# Fitting a Two-Helix Binder to the Sheet of an Archaeal TATA-Box-Binding Protein

The target is the TATA-box-binding protein of a Nitrososphaerota archaeon, a relative of the factor that recognizes promoter DNA. The site addressed here poses a mixed chemical problem. Its strands offer greasy side chains such as I14, V46, V146 and L148, but polar groups sit among them: T67, S55, Q103, N104 and T158. Two loop phenylalanines, F42 and F134, add aromatic surface, and charges such as E36, K53, E130 and R140 are scattered around. A binder has to cover the grease without stranding the polar groups.

Target sequence: MALSVPIIDIVNVIASAKFENTIDLEKTIERIPQTEYNPSKFPGLVLRLSFPKASVLIFESGKMICTGTKSKEQSIRAINSVMSRLAIHGIDLGEKEPEIEVQNMVASVNLKGVINLEKCARILPKSMYEPEQFPALIYRSDSPAVMLVFGSGKLVCTGNKTEEDIFRAVASLHCILEEKWLISYN

The starting binder is a small protein whose two helices both lie on this surface, joined by a short loop around L28 and S29.

Starting binder sequence: MSEREELLEIARNHRRFARILRRAADSLSDSERSRDQKRDFREQARLLEEVAEMLERFAERMAQQ

Backbone model:
Amino acid sequence: MALSVPIIDIVNVIASAKFENTIDLEKTIERIPQTEYNPSKFPGLVLRLSFPKASVLIFESGKMICTGTKSKEQSIRAINSVMSRLAIHGIDLGEKEPEIEVQNMVASVNLKGVINLEKCARILPKSMYEPEQFPALIYRSDSPAVMLVFGSGKLVCTGNKTEEDIFRAVASLHCILEEKWLISYN
Amino acid sequence: MSEREELLEIARNHRRFARILRRAADSLSDSERSRDQKRDFREQARLLEEVAEMLERFAERMAQQ
């Protein structure tokens, strides 16, 4: 049970989808204004969305990559918005609904307390801390999270596929830090 | 898979997407309309690269032990 409430900021989500049909990018750029496609430099067509704010890369293979969102839900909404826009302009992606998969999620965390990293290294299983080599402790629990833990109380959390996994991993570590007297508040 | 190899795999994922985003940014025209999108891609790539670098430095130190 935490005595402070951490600030968890998901700073970027990258998600992908694979559609049944290949996509004619030359036809797509002709029909959908304000897209950019420069195949000599990059194989994907670049589309910007305002709601949700996102960028979507569209490849001839039928693959899409969505970046710049703050949640998996926002990525799903962004990809669905692109699907609708393509369909309205007569670009057939196929009948099969794609699975949207999170490829990358990075969170920045502030526990709002100072952490005794040397004591953490002695007490916490699945931790590693080499202060002469690197100023952060790496912590891995049973969760897929990889957390870089700084003495300032800042964390970097990555390797997760869902926000729930991030929240759970942070809450679990935070609770342990408080129970073991490893974190101090003003 | 060793803990070191797992960290390196995560770092490689970050660097793979950073490269994709930087190439996407470079492919956009130099128009005023595209300026914000180019900046966003580059900022996103930089975040991924910084995280990857932290993980790689950790993994390298593990190998020295």

Everything here is computed, not measured: a structure prediction model supplies the poses, and each effect comes from comparing its interface scores. Whether any of these proteins really binds is unknown. Each variant is compared with the working design, the best so far, and replaces it only if its computed binding is better.

## The first half of helix 1

The first variant is L7->D. In the working design, the binder's L7, near the start of helix 1, rests against the target's V146. Computed binding stays level, so L7 is kept. The new D7 pairs with the positive charge of the target's R140, while the binder's N13 loses its hydrogen bonds to Q103 and N104. The new charge pair plausibly makes up for the lost contacts.

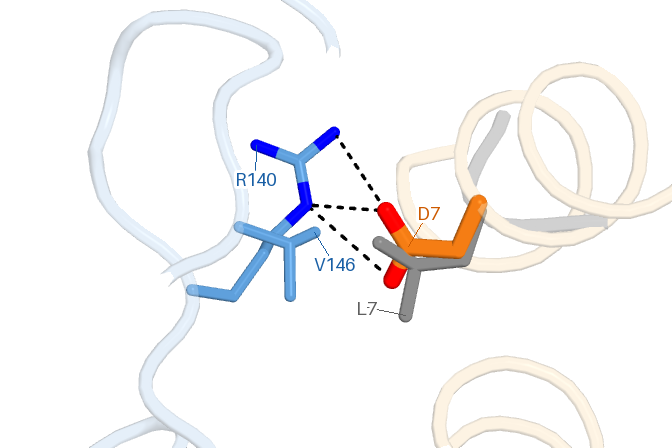
L7->D beside the target's R140 and V146, with the old side chain gray, the new one orange and target residues blue; the old binder is laid onto the new pose. Dashes in these pictures mark polar contacts in a single prediction; only those that persist from model to model count as bonds in the text.

Next comes N13->T, further along the same helix. The side chain of N13 hydrogen-bonds to the backbone of the target's Q103 and to N104. The variant is predicted to bind about as well as the working design, which stays as it is. T13 makes no lasting contact with the target, and the contacts do not show why losing those hydrogen bonds costs nothing.

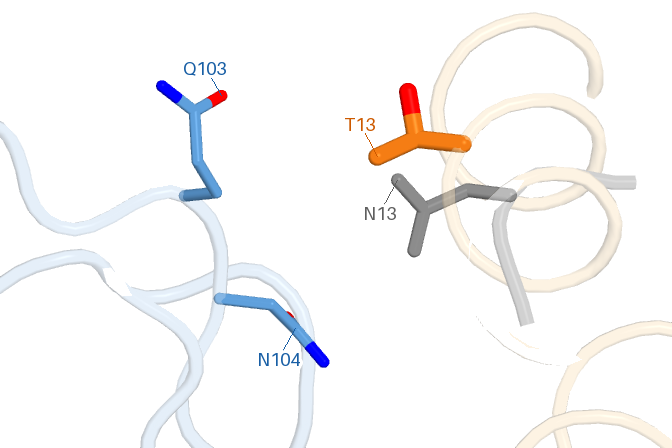
N13->T beside the target's Q103 and N104.

## The centers of both helices

Three substitutions now arrive together: R16->Q + A24->L + Q44->Y. On helix 1, R16 lies near the target's K63, a like charge, and A24 sits against F42 and L57. On helix 2, Q44 hydrogen-bonds to T67. The variant is predicted to bind far more weakly and is set aside. The model finds no reliable placement for it, so there are no new contacts to read. The bulkier side chains at 24 and 44 may not fit, but the set cannot be untangled.

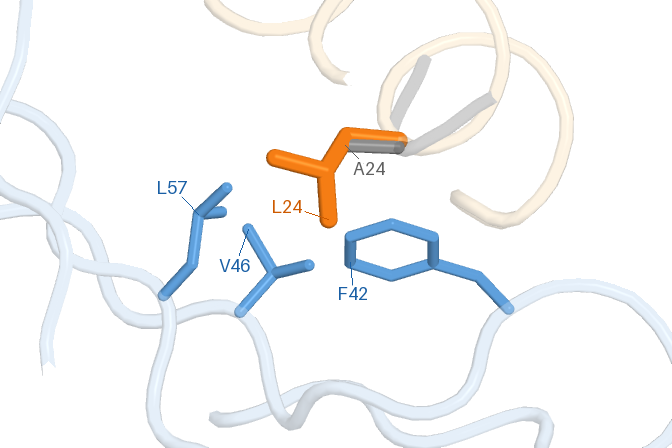
A24->L near the target's F42, V46 and L57, with the variant laid onto the earlier design's pose.

The next variant is L21->K + F41->R + L48->P. L21, on helix 1, touches the target's T67. Across from it on helix 2, F41 covers V46, S55 and T67, while L48 has only light contact with I14, N104 and V106. Computed binding goes down sharply, and none of the three is carried forward. Again the pose is unreliable. Proline tends to break helices, which makes L48->P one suspect, though the other two changes are not cleared.

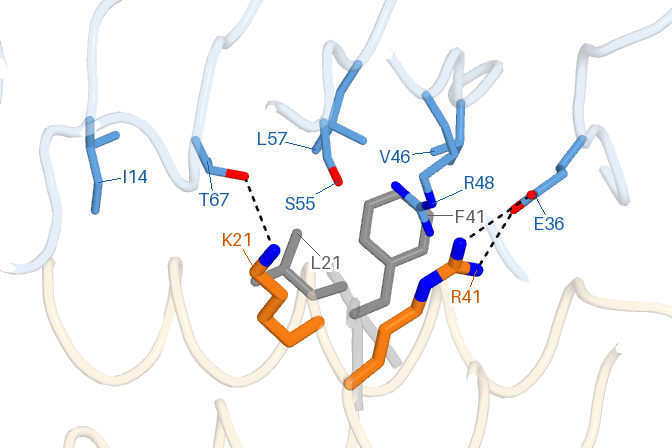
F41->R and L21->K near target residues including I14, V46, S55, L57 and T67.

F17->D + L28->M + F41->H follows. F17, on helix 1, lies on the target's I14, I65 and Q103; L28, in the loop, meets E36 and V46; F41 still covers V46, S55 and T67. This variant is predicted to bind more weakly, and the working design stands. The binder shifts on the surface. D17 gains hydrogen bonds to Q103 and N104, M28 moves to R48, and H41 only grazes N12, T67 and G68. Trading two aromatic side chains for more polar ones probably gives up useful greasy contact, though the share of each change is unknown.

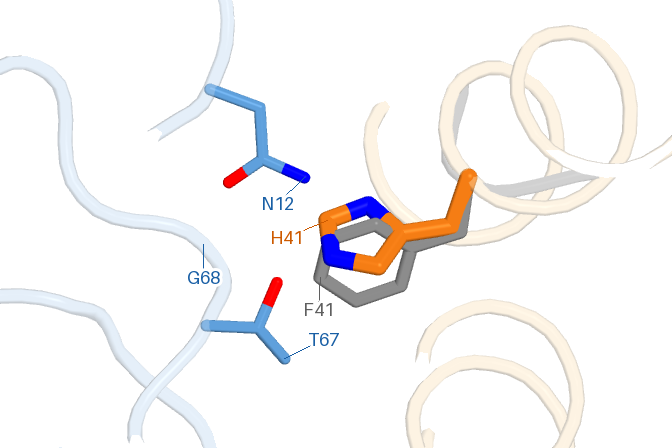
F41->H near the target's N12, T67 and G68, with the old binder laid onto the new pose.

## The turn beside F42 and the outer side of helix 2

S27->N is a single substitution at the end of helix 1, where the small S27 sits against the target's F42. It is predicted to impair binding severely, so S27 remains. No trustworthy pose emerges. Asparagine is larger than serine, and crowding against F42 is a reasonable guess at the cause.

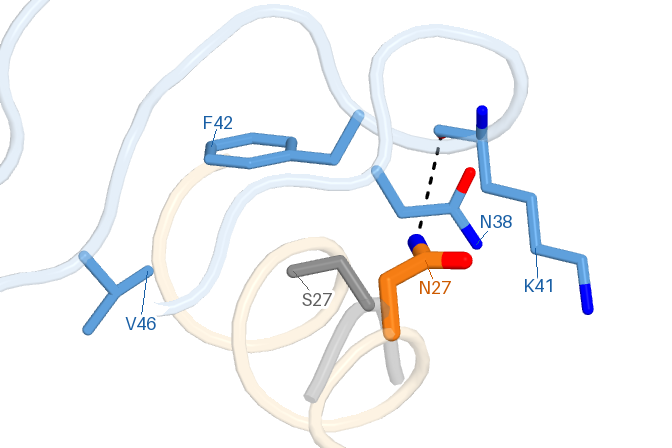
S27->N near the target's N38, K41, F42 and V46.

On helix 2, the next variant combines D36->R + D40->F + L47->E. D36 makes slight contact with the target's R48, D40 forms a salt bridge with K53, and L47 rests on V106. Computed binding goes down clearly, and all three substitutions are dropped. F40 now lies against G68, while R36 and E47 hold no steady contact. Elsewhere, L21 and F41 lose their contact with T67. Giving up both the charge pair with K53 and the greasy contact with V106 likely hurts, but the two losses are not separated.

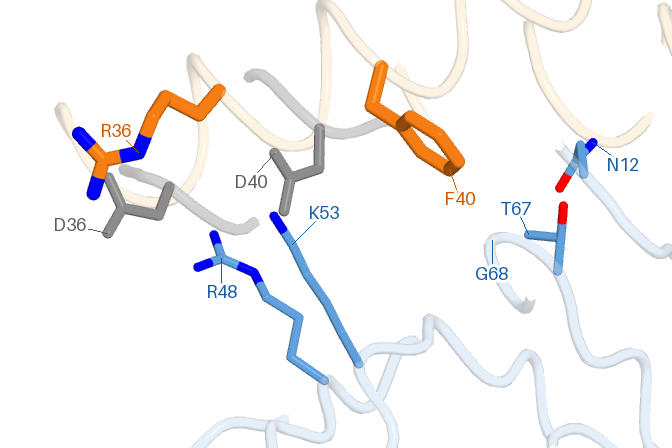
D40->F and D36->R near the target's N12, R48, K53, T67 and G68.

## Position 21 and its neighbors

L21->K now appears alone. The leucine it replaces, in the second half of helix 1, touches the target's T67. The variant is predicted to bind much more tightly and becomes the working design, with K21 carried forward. K21 lies along I14 and hydrogen-bonds to T67, although F41 loses its own contact with T67. Lysine probably suits this mixed spot because its long carbon chain can cover grease while its charged end meets a polar group. The same substitution was part of the failed set with F41->R and L48->P, so that loss more likely stems from one or both of those partners.

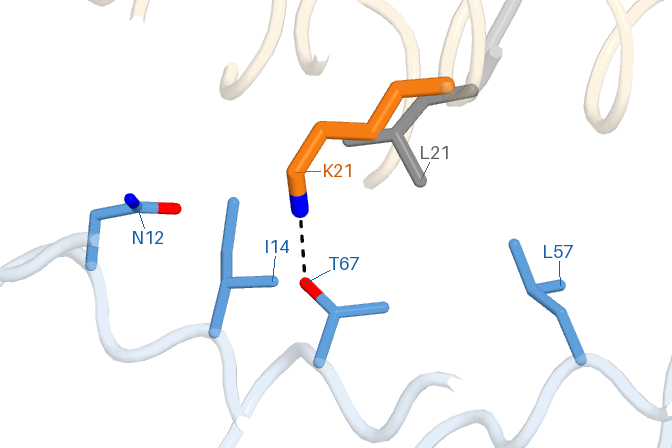
L21->K near the target's N12, I14, L57 and T67.

Against this new working design comes L7->E + R33->E + F41->Q. L7 now reaches the target's I138, R140 and V146. R33, early in helix 2, lies loosely near Q34, E36 and R48, and F41 covers V46 and S55. The variant is predicted to bind far more weakly and is not kept. Its pose cannot be trusted. R33->E brings a negative charge toward the target's E36, a likely source of repulsion, but any of the three could matter.

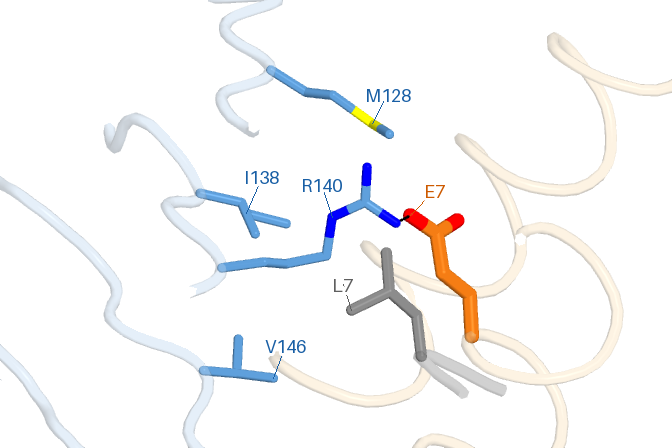
L7->E near the target's M128, I138, R140 and V146.

K21->Y + S34->G + L55->F tests the new lysine along with two sites on helix 2. K21 contacts the target's I14 and T67, S34 hydrogen-bonds to E36, and L55 is only loosely near I138, V146 and L148. A large drop in computed binding follows, so K21, S34 and L55 all stay. With no dependable pose, the reason remains open; S34->G removes the hydroxyl that meets E36, which may contribute.

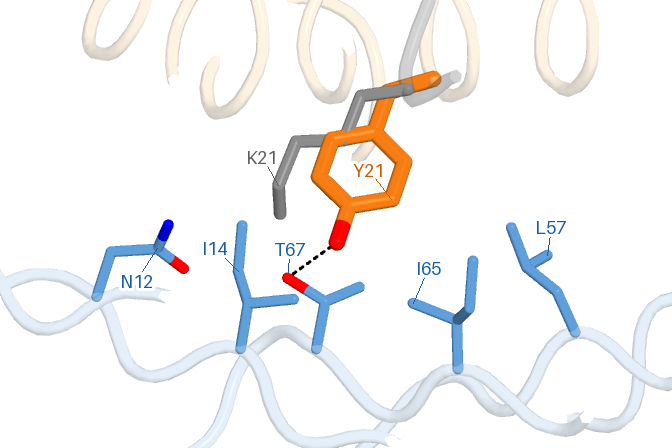
K21->Y near the target's N12, I14, L57, I65 and T67.

## Helix 2 over S55, and the arginine beside F42

The next set is L7->S + Q37->M + D40->E. L7 lies on the target's I138, R140 and V146; Q37, on helix 2, rests on R48 and hydrogen-bonds to S55; D40 holds its salt bridge with K53. Predicted binding is much weaker, and the working design does not change. S7 keeps only a faint contact with R140, and M37 stays on R48 but loses S55. E40 pairs with both R48 and K53. Since the charge pairing survives, the shrunken side chain at 7 or the lost hydrogen bond at 37 looks the likelier problem, without proof of either.

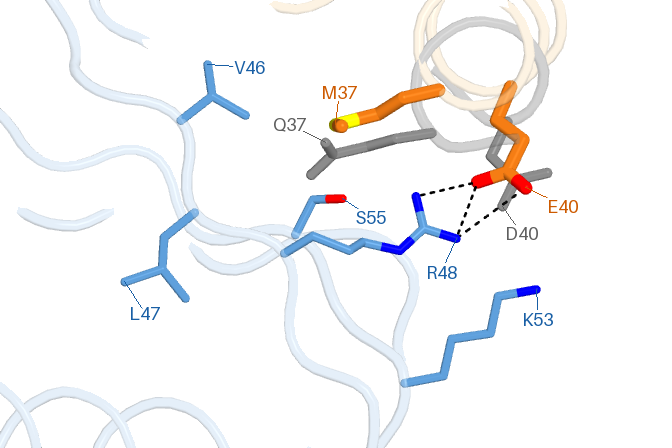
Q37->M and D40->E near the target's V46, L47, R48, K53 and S55.

F41->Y changes one side chain in the middle of helix 2, where F41 covers the target's V46 and S55. The variant is predicted to bind far more weakly, so the phenylalanine is retained. The pose is unreliable, but the chemical difference is just one hydroxyl group. An added polar group is probably unwelcome here, which fits the poor showing of every set that places arginine, histidine or glutamine at 41.

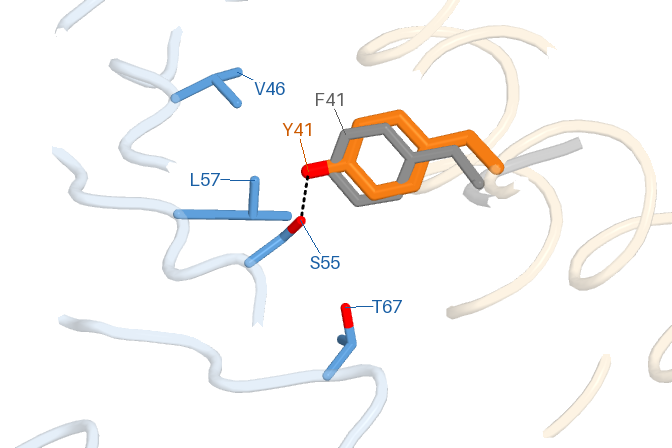
F41->Y near the target's V46, S55, L57 and T67.

R23->K lies on helix 1, where R23 rests against the target's F42. Computed binding is essentially unchanged, and the arginine stays. K23 rests on F42 as well. Both side chains are long and positively charged, so near-equivalence is unsurprising.

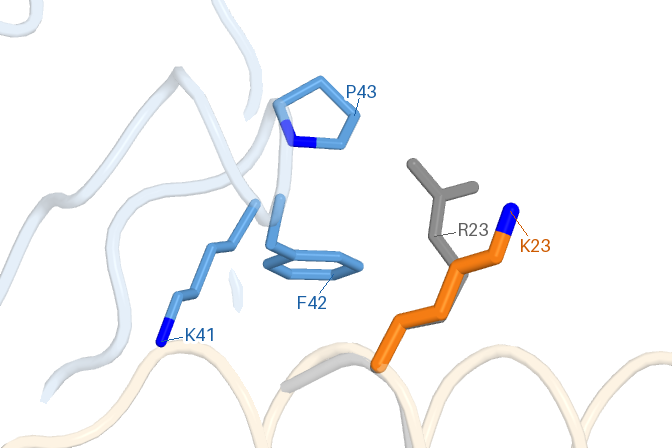
R23->K near the target's K41, F42 and P43.

## The amide pair, Q103 and N104

N13->M returns to the first half of helix 1, where N13 hydrogen-bonds to the backbone of the target's Q103 and to N104. The variant is predicted to bind more weakly and is not adopted. M13 lies against N104 without hydrogen bonds, while L7 loses V146 and F58 loses L137 and L148. Threonine gave up the same hydrogen bonds at no predicted cost in the earlier design, so their loss alone may not be the explanation; a long greasy side chain against a polar amide is perhaps the poorer match.

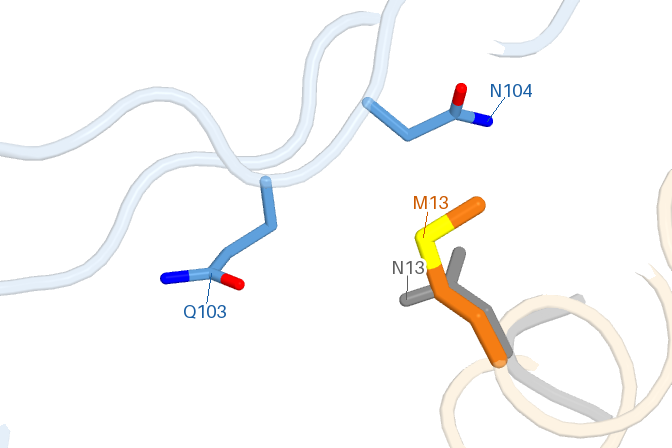
N13->M near the target's Q103 and N104.

I20->L + F41->H + L55->I spans both helices. I20 meets the target's F42, F41 covers V46 and S55, and L55 is loosely placed near I138, V146 and L148. Computed binding falls steeply, and the set is discarded. L20 keeps F42 and I55 settles on V146. H41 hydrogen-bonds to S55 but loses V46, and L7 loses I138 and V146. Replacing F41 with a more polar ring is the likeliest weakness, given the result for tyrosine, though it is not isolated here.

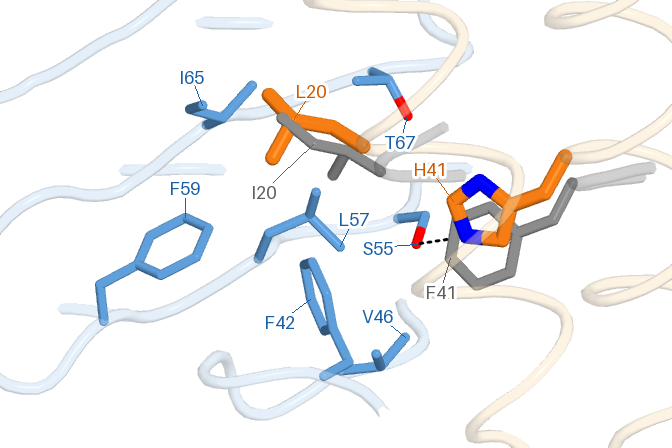
F41->H and I20->L near target residues including F42, V46, S55, L57 and T67.

## The ends of the helices and the loop

The next variant is E3->F + S29->R + R61->K. E3, at the start of helix 1, has slight contact with the target's R140. S29, in the loop, hydrogen-bonds to E36 through both its backbone and its side chain. R61, near the end of helix 2, forms a salt bridge with E130. The variant is predicted to improve binding, and all three substitutions join the working design. F3 spreads over I138, R140 and V146, R29 keeps the backbone hydrogen bond to E36, and K61 lies on M128 and E130. The large aromatic side chain at 3 probably helps by covering greasy surface, but the gain belongs to the set.

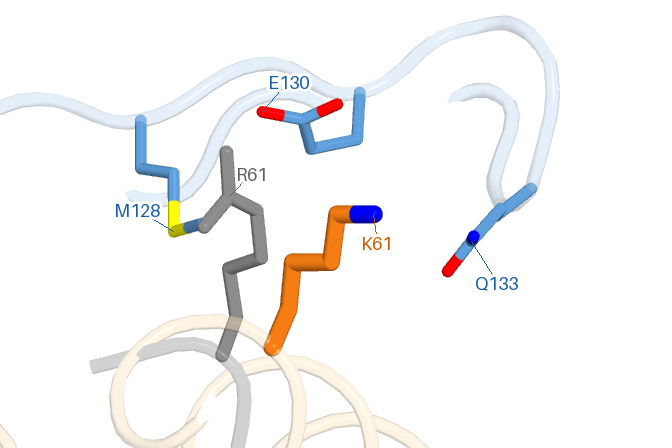
R61->K near the target's M128, E130 and Q133.

S34->K is made on that updated design. S34, at the start of helix 2, hydrogen-bonds to the target's E36. The variant is predicted to bind far more weakly, and serine is kept. K34 does lie against E36, yet M1 loses its backbone hydrogen bond to R140, and R57 loses its hydrogen bond to the backbone of Q133. Opposite charges at 34 and E36 ought to attract, so the contacts do not really explain so large a loss.

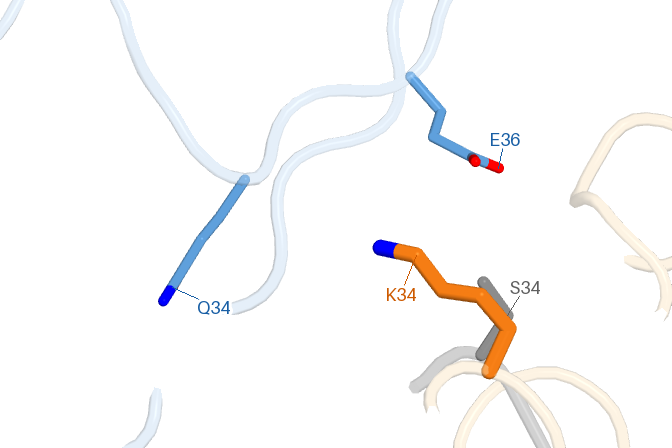
S34->K near the target's Q34 and E36.

Finally, H14->L + Q37->M + F58->Y. H14, on helix 1, hydrogen-bonds to the target's N104 and T158; Q37 rests on R48 and hydrogen-bonds to S55; F58, on helix 2, fills a greasy patch formed by M128, F134, L137, I138 and L148. Computed binding drops heavily, and the set is rejected. No reliable pose is available. Leucine cannot form the hydrogen bonds that H14 makes, which may be part of the cost, but the three effects cannot be separated.

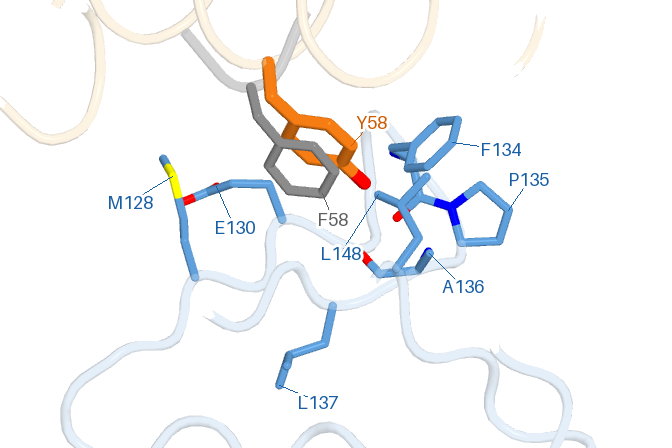
F58->Y near target residues including M128, F134, L137 and L148, with the variant laid onto the earlier design's pose.

## The finished interface

The overall best is therefore the design carrying L21->K, E3->F, S29->R and R61->K. It is predicted to bind much more tightly than the starting binder.

Final binder sequence: MSFREELLEIARNHRRFARIKRRAADSLRDSERSRDQKRDFREQARLLEEVAEMLERFAEKMAQQ

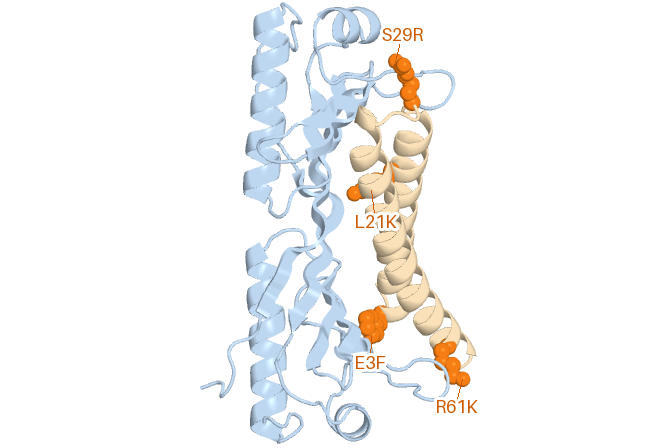
The whole final complex, with the target pale blue, the binder pale orange and the side chains that differ from the start shown as orange spheres.

## What this target wants from a binder

The predictions favor greasy side chains over the greasy strands, with polar ones placed where the target is polar. Position 41 is the clearest case: it wants phenylalanine over V46 and S55, and even tyrosine alone is predicted to be costly. F58 fills the patch around F134 and L148 and is best left alone, though its tyrosine version was tried only in a set. F3 appears useful over I138 and V146, with the same caution.

Position 21 favors lysine, the one gain here that a single substitution isolates. It lies along I14 in the final design, although the hydrogen bond to T67 seen when it first appeared is no longer listed. At 13, asparagine or threonine is preferable to methionine. H14 and Q37 offer hydrogen bonds to N104, T158 and S55, and greasy replacements for them appear only in losing sets.

Around F42, the binder should keep the small S27, while position 23 accepts either arginine or lysine. S34 suits the spot beside E36, where lysine is predicted to do badly despite its charge. D40 pairs with K53, and keeping that acid seems prudent. Position 7 tolerates aspartate in the starting design, which argues against treating its leucine as indispensable, but serine and glutamate there come only with losing sets. The broad advice is to avoid adding polar groups at 41, bulk at 27, or a proline within helix 2, the last with the doubt that it was never tested alone.